Substitutions in a minibinder against a RING-type domain-containing protein

The target was a RING-type domain-containing protein from Panagrolaimidae.

Target sequence, possibly one domain of the protein: MPDCQLVTCGICYDEMEAKKGVATVECGHIFDKECMEQYVEHARQQIQMRYHDTDDEDRPQLEMRVPCPICRTPLEDDQFESPEKH

Starting binder sequence: PEDVRELLDELLEEAGDDDPQIVAVILNLKRIVDDYDDKEEIIEILEDKKARMDEEPAAVVQKVIDVLQ

Co-folded model of the target and the binder:
Amino acid sequence: MPDCQLVTCGICYDEMEAKKGVATVECGHIFDKECMEQYVEHARQQIQMRYHDTDDEDRPQLEMRVPCPICRTPLEDDQFESPEKH
Amino acid sequence: PEDVRELLDELLEEAGDDDPQIVAVILNLKRIVDDYDDKEEIIEILEDKKARMDEEPAAVVQKVIDVLQ
């Protein structure tokens, strides 16, 4: 049997096979792919609304990266990896 | 039901950008409520999750359970 490593989602707290999860490179927190995608989509929409509602002089101070739900570390787009051991 | 969705939308708006953990939890709760037809099954799922959560997200889950009952 290939690795059947189980991981726990930091949003929904379900156990799942590692292949169904993602880990954040920046902080190492683990989430179900569907939970993280739903959260990121919502968070990106909120960030865009704030950007458009913010005066030009204040925009450079805005954090445009989505925060990690557990620790608020700003997350870059392609900074997700498989939670399997390595 | 609609009462639970209205509660979750209100809580989501209150959390805004300040509490990303609560935002993520609320979005997951909305998905659970939409995915299951049986409120007894939903309550069982929510009680299990609540037991594993920190106090603040657990309180949100409890509010949903209360509306479902």
């Amino acid at each position: 049997m290939p690795d059947c490593q189980l991981v726990t989602c930091g949003i929904c707290y379900d156990e799942m096979e590692a292949k169904k999860g993602v880990a954040t490179v920046e902080c190492g927190h683990i989430f179900d792919k569907e939970c993280m995608e739903q959260y990121v989509e919502h968070a990106r929409q909120q960030i865009q609304m704030r950007y458009h509602d913010t005066d030009d002089e204040d925009r450079p101070q805005l954090e445009m990266r989505v925060p990690c739900p557990i620790c608020r570390t700003p997350l870059e787009d392609d900074q997700f990896e498989s939670p399997e051991k390595h | 039901p609609e009462d639970v969705r209205e509660l979750l939308d209100e809580l989501l708006e209150e959390a805004g950008d300040d509490d990303p953990q609560i935002v993520a939890v609320i979005l997951n709760l909305k998905r659970i409520v939409d995915d299951y037809d049986d409120k007894e099954e939903i309550i069982e799922i929510l009680e299990d999750k609540k037991a594993r959560m920190d106090e603040e997200p657990a309180a949100v889950v409890q509010k949903v359970i209360d509306v479902l009952q």

All structures here were computed, and each change in binding reflects how a structure prediction model rated the variant's interface, not a measurement.

Trial 1 made the binder substitutions K49R and D54P, and it came out ahead of the starting design in the prediction. In helix 3, the arginine kept the lysine's salt bridge to target D14 and traded a hydrogen bond to the target C12 backbone for packing against C12 and D14. In the following loop, proline settled against target Y13, where aspartate had made no lasting contact. Either change could have helped, and both were carried forward in the incumbent, the best design so far.

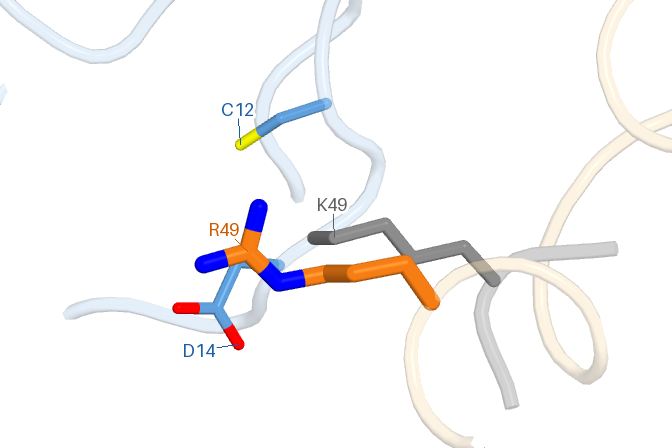
K49R is shown with target C12 and D14, with the old side chain in gray, the new one in orange and target residues in blue. Throughout, dashed lines are the polar contacts of just the one model drawn; the discussion ignores those that don't recur across predictions.

Trial 2, with V25G and L27Y in helix 2, came out behind the incumbent. Position 25 still only grazed target I11, and the tyrosine kept the leucine's contacts with target Q38 and H42. However, binder L12 lost its packing against target H42, as did binder V23 against target Y39. The larger ring may have displaced its neighbors, or glycine may have loosened the helix.

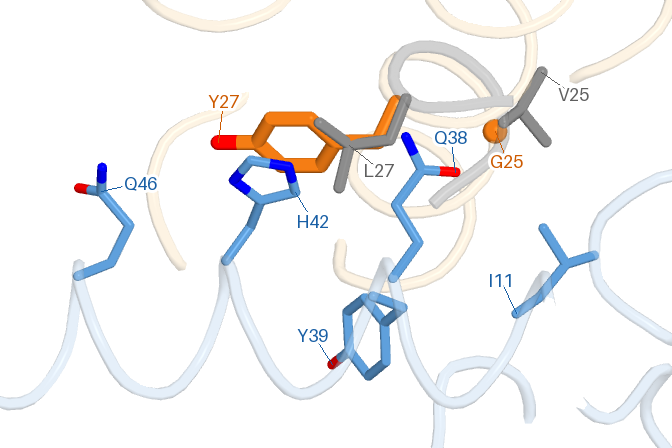
L27Y and V25G are shown with target I11, Q38, Y39, H42 and Q46.

Trial 3 placed K39A and E47R in helix 3, and the prediction was essentially unchanged. Neither position engaged the target before or after. Binder N28 picked up a contact with target C12 to no apparent benefit, and the incumbent stayed.

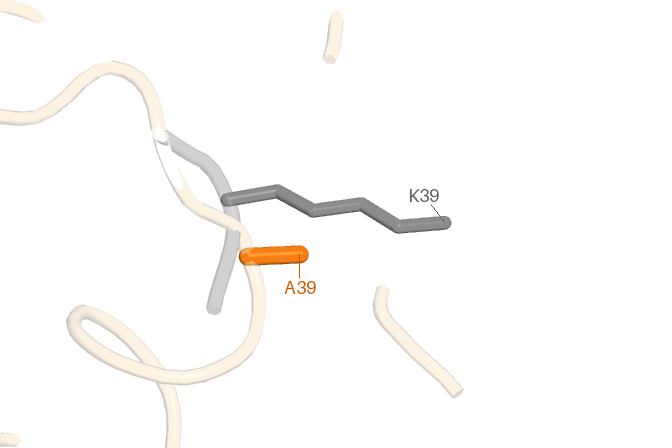
K39A is shown, with no target residue near enough to draw.

Trial 4 combined D3E, V4A, D17E and K50R, and the prediction put it behind. Glutamate at loop position 17 preserved the salt bridge to target R50, while the other three positions had no steady contact with the target in either form. The contacts did not explain the setback.

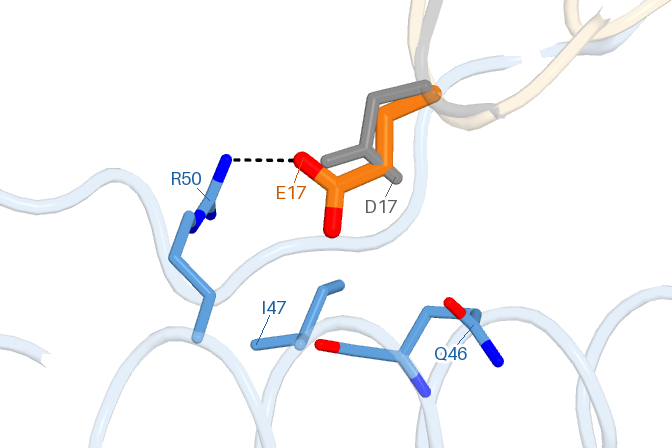
D17E appears beside target Q46, I47 and R50.

With D18E, A24S, R52M and P54L, trial 5 came out behind. Position 18 kept its backbone hydrogen bond to target R72, and serine at 24 touched target I11, Y39 and P69 as alanine had. Methionine at 52 still lay against target Y13 but lacked the arginine's hydrogen bond to that residue's backbone and its salt bridge to target D14. Leucine at 54 lost Y13 altogether. These losses plausibly outweighed a new salt bridge from binder R31 to target D32, though no single substitution could be blamed.

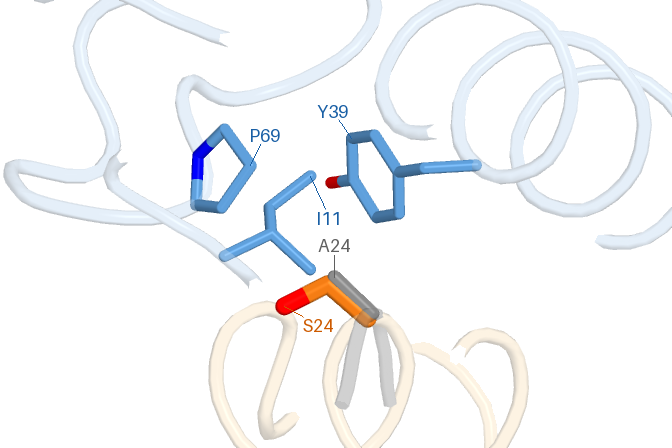
A24S is shown among target I11, Y39 and P69.

Trial 6 introduced D18A and R49W and finished behind the incumbent. The hydrogen bond from position 18 to target R72 survived, as it used the binder's backbone. Tryptophan touched target C12 and bonded to its backbone, but had no charge to pair with target D14. Packing also disappeared between binder P20 and target P67, and between binder R52 and target Y13.

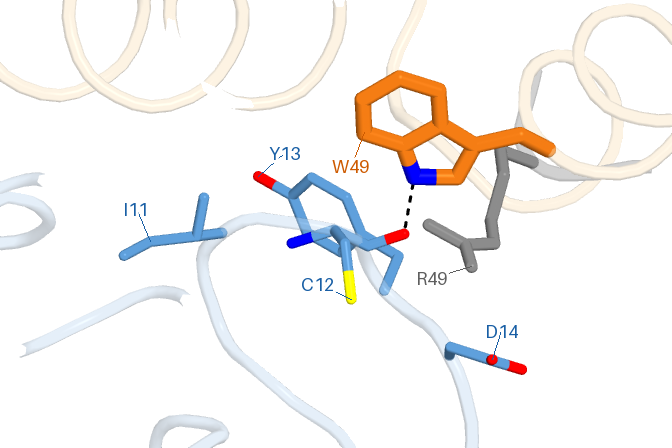
R49W is shown with target I11, C12, Y13 and D14.

Trial 7 tried R49K alone and came out level with the incumbent, which was retained. Lysine held the salt bridge to target D14 and recovered its hydrogen bond to the target C12 backbone. Either positive side chain seemed to serve, which pointed to D54P as the likely source of the gain in trial 1.

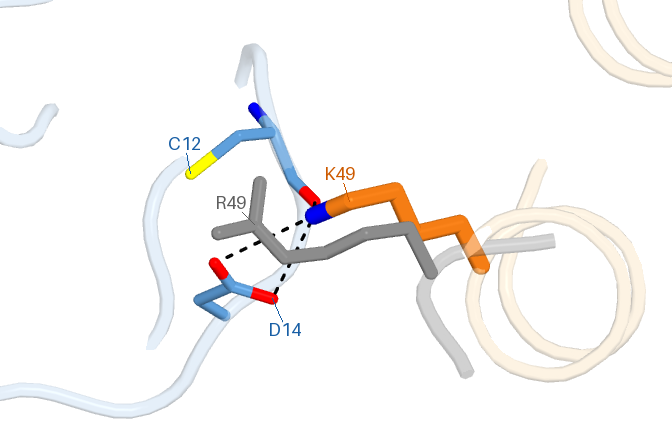
R49K appears beside target C12 and D14.

R49I, the sole substitution of trial 8, fell behind in the prediction. The short, branched side chain only brushed target C12 and could form no salt bridge with target D14. Binder R52 also lost its hydrogen bond to the target Y13 backbone, and binder P20 its contact with target P67. Position 49 appeared to need reach, charge or both.

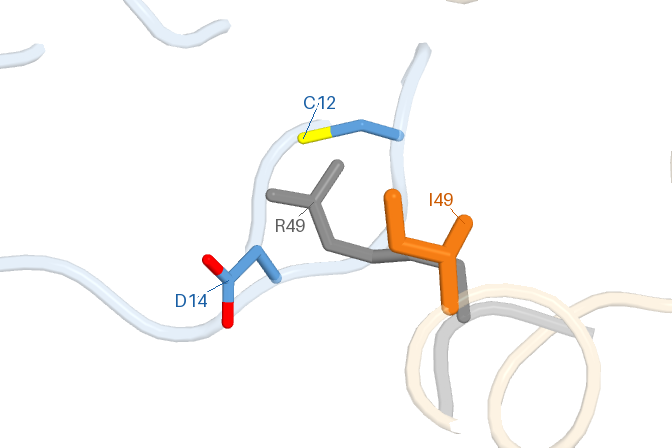
R49I is shown with target C12 and D14.

Trial 9 paired D18E with P20I and came out behind. Position 18 again kept its bond to target R72. At the start of helix 2, isoleucine retained the proline's contacts with target P67, P69 and R72 but missed target Y39, which binder V23 also stopped touching. Reduced packing on that tyrosine was a plausible cause, despite added contact between binder R31 and target E34.

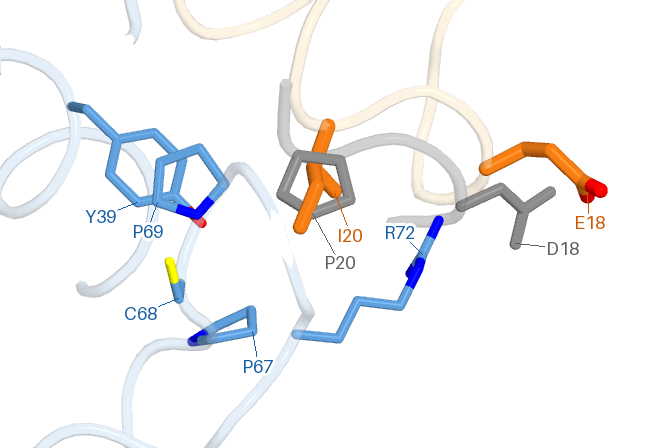
P20I and D18E are shown with target Y39, P67, C68, P69 and R72.

In trial 10, R49Y left the design behind the incumbent. Tyrosine rested on target C12 and hydrogen-bonded to the target I11 backbone, and binder R52 gained a bond to the C12 backbone. The salt bridge from position 49 to target D14 was gone, however. Tryptophan, isoleucine and tyrosine all lacked it while lysine kept it, so positive charge was the likeliest requirement.

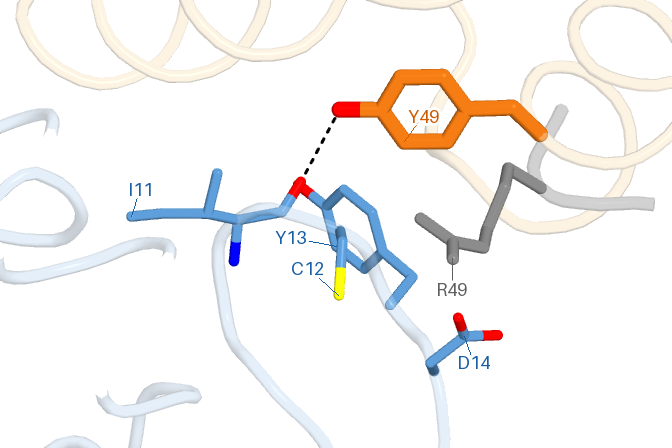
R49Y appears with target I11, C12, Y13 and D14.

Trial 11 made the single substitution D48R, which came out ahead in the prediction. This helix 3 aspartate had sat close to target D14, another negative charge, and arginine turned that probable repulsion into a salt bridge. Binder R52 meanwhile gave up its own bridge to D14 for one with target E15 and a hydrogen bond to target T8. The gain belonged to D48R, perhaps partly through that rearrangement, and the variant became the incumbent.

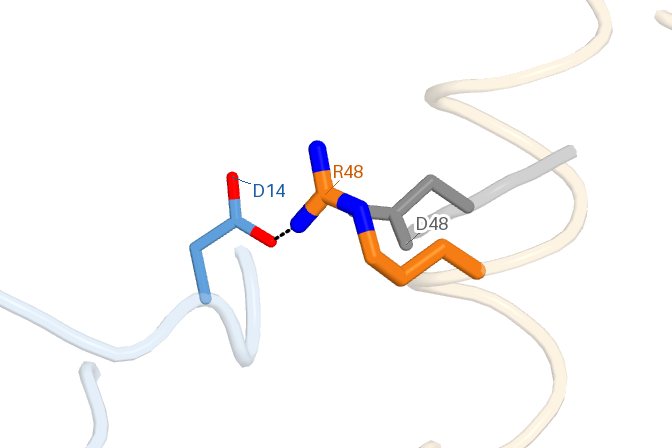
D48R is shown beside target D14.

Trial 12 carried D18N, A24S, R52I and P54V, and it landed far behind the new incumbent. Serine at 24 kept the alanine's partners, but position 18 lost its bond to target R72. Isoleucine at 52 offered only packing on target Y13 in place of polar links to target T8, Y13 and E15, and valine at 54 lost contact. The salt bridge from binder R48 to target D14 and the hydrogen bond from binder Q21 to Y13 also vanished, suggesting that a whole polar network had been disturbed.

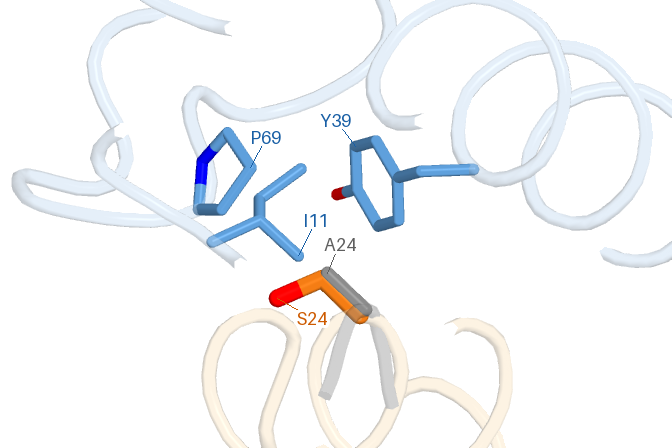
A24S appears with target I11, Y39 and P69.

The prediction placed trial 13, with N28L, R31I, R52L and P54I, far behind. The new side chains at 28, 31 and 52 lay against target C12, Q38 and Y13 respectively, while isoleucine at 54 found no steady partner. Replacing the two arginines removed salt bridges to target E34 and E15 and hydrogen bonds to target T8 and Y13, and binder L27 let go of Q38. Nonpolar contacts seemed a poor exchange here, even with a new bridge from binder D19 to target R72.

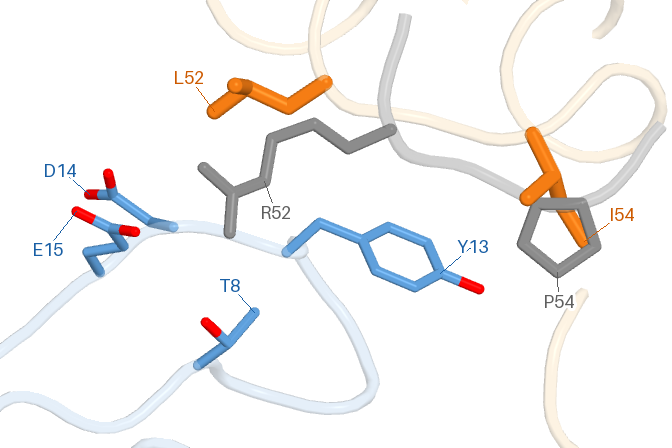
R52L and P54I are shown with target T8, Y13, D14 and E15.

Trial 14 brought together D17E, D19R, V23T and D35R and came out ahead. Glutamate, one carbon longer than aspartate, kept the salt bridge to target R50 and added packing against target Q46 and R50. Threonine at 23 met target Y39 as valine had, position 19 still just skimmed target R72, and position 35 made no lasting contact. The extra packing may have helped, but D17E had also been part of the losing trial 4 and was not tested alone. All four substitutions entered the incumbent.

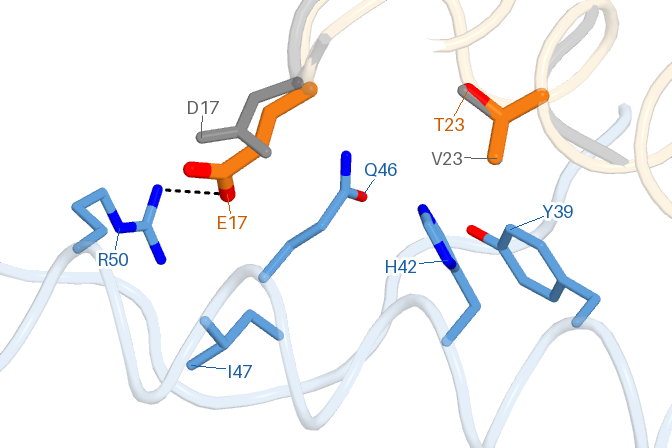
D17E and V23T are shown with target Y39, H42, Q46, I47 and R50.

E17G, L27I, R49M and M53L made up trial 15, which came out far behind. Glycine gave up target Q46 and R50, position 27 lost its backbone hydrogen bond to target Q38, and methionine at 49 dropped the salt bridge to target D14. Leucine at 53 added target C12 to its contact with Y13, and binder R35 reached target E34. These additions apparently could not make up for losing charge pairs at two separate parts of the site.

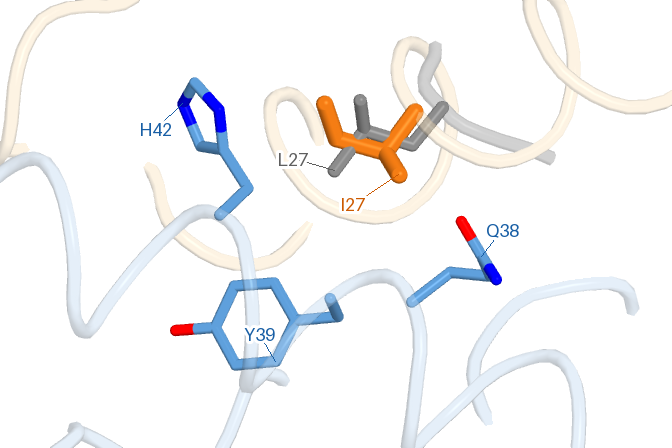
L27I appears beside target Q38, Y39 and H42.

Trial 16 tested Q21N with D37S and ended far behind in the prediction. In the incumbent, Q21 of helix 2 hydrogen-bonded to target Y13 and, backbone to backbone, to target P69, whereas the binder's loop residue D37 had no steady partner. The variant could not be placed on the target reliably, so its contacts were unknown.

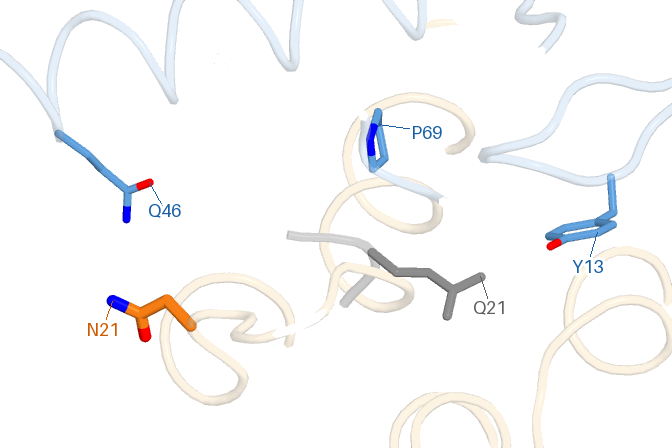
Q21N is shown with target Y13, Q46 and P69, with the variant laid onto the incumbent's pose.

Trial 17, L29M, came out about even with the incumbent and was not adopted. Neither side chain at this helix 2 position engaged the target, consistent with a mild exchange of one nonpolar residue for another.

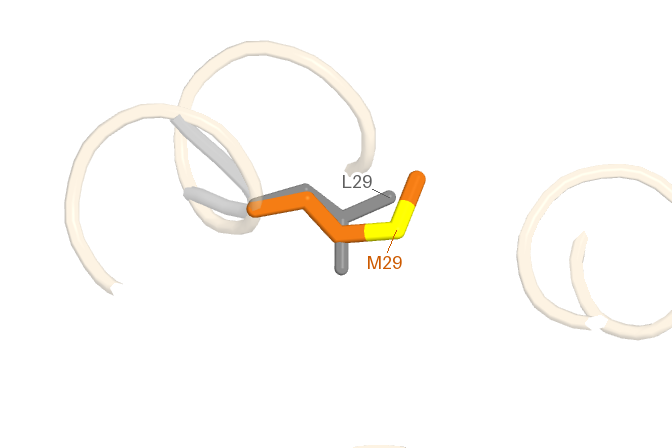
L29M is shown, with no target residue within drawing distance.

Trial 18 joined Q21N to E40A, and the design fell far behind. Binder E40 had made no steady target contact, and again no trustworthy arrangement of the complex emerged. Two such results sharing Q21N implicated that substitution, although it was never tried alone. Asparagine, one carbon shorter than glutamine, may have been unable to reach target Y13 while the backbone held target P69.

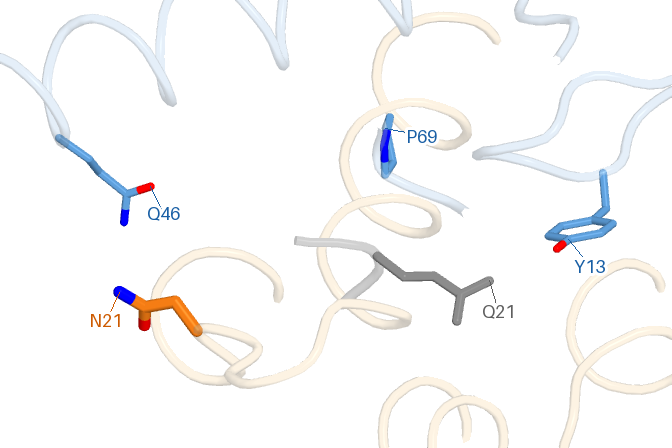
Q21N appears with target Y13, Q46 and P69, with this variant superposed on the incumbent's pose.

The best design overall was that of trial 14, which came out far ahead of the start and had a confidently predicted interface. It carried K49R and D54P from trial 1, D48R from trial 11, and its own D17E, D19R, V23T and D35R.

Final binder sequence: PEDVRELLDELLEEAGEDRPQITAVILNLKRIVDRYDDKEEIIEILERRKARMPEEPAAVVQKVIDVLQ

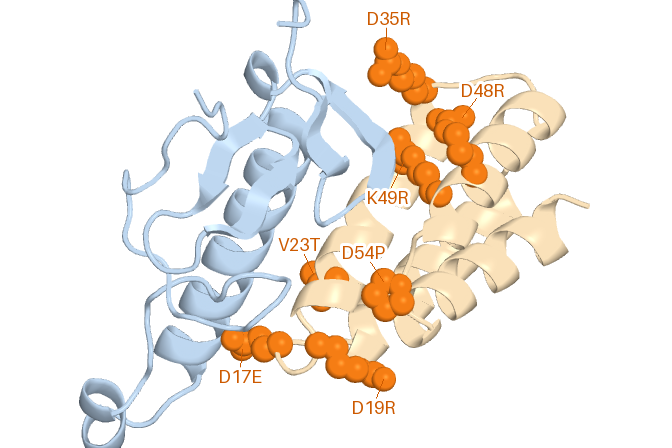
The final complex is shown with the target in pale blue, the binder in pale orange and the side chains that differ from the start as orange spheres.

Against this target, the predictions favored positive charge on binder helix 3, facing the acidic strand residues D14 and E15 of the target. That meant arginine at 48, the only gain made by a lone substitution, and arginine or lysine at 49. Arginine at 52, bonded to the target Y13 backbone, and proline at 54, lying with binder M53 against that tyrosine, also seemed worth keeping, though they were only ever replaced together and alongside other substitutions.

On binder helix 2, the favored design had glutamine at 21 linking target Y13 and P69, and compact side chains around target Y39: proline at 20, threonine at 23 (where valine made the same contact) and alanine at 24. Leucine at 27 covered target Q38 and H42, with binder L12 from helix 1 also resting on H42, and arginine at 31 paired with target E34. The loop before helix 2 supplied an acidic residue at 17 for target R50, plus backbone hydrogen bonds from 16 and 18 to target Q46 and R72.

The predictions disfavored an uncharged residue at binder position 49, an acid at 48 and, by inference, a shortened side chain at 21. Variants with bulkier residues at 20 or 27, or with nonpolar residues in place of interface arginines, also came out behind, while substitutions confined to positions without target contacts brought no predicted gain.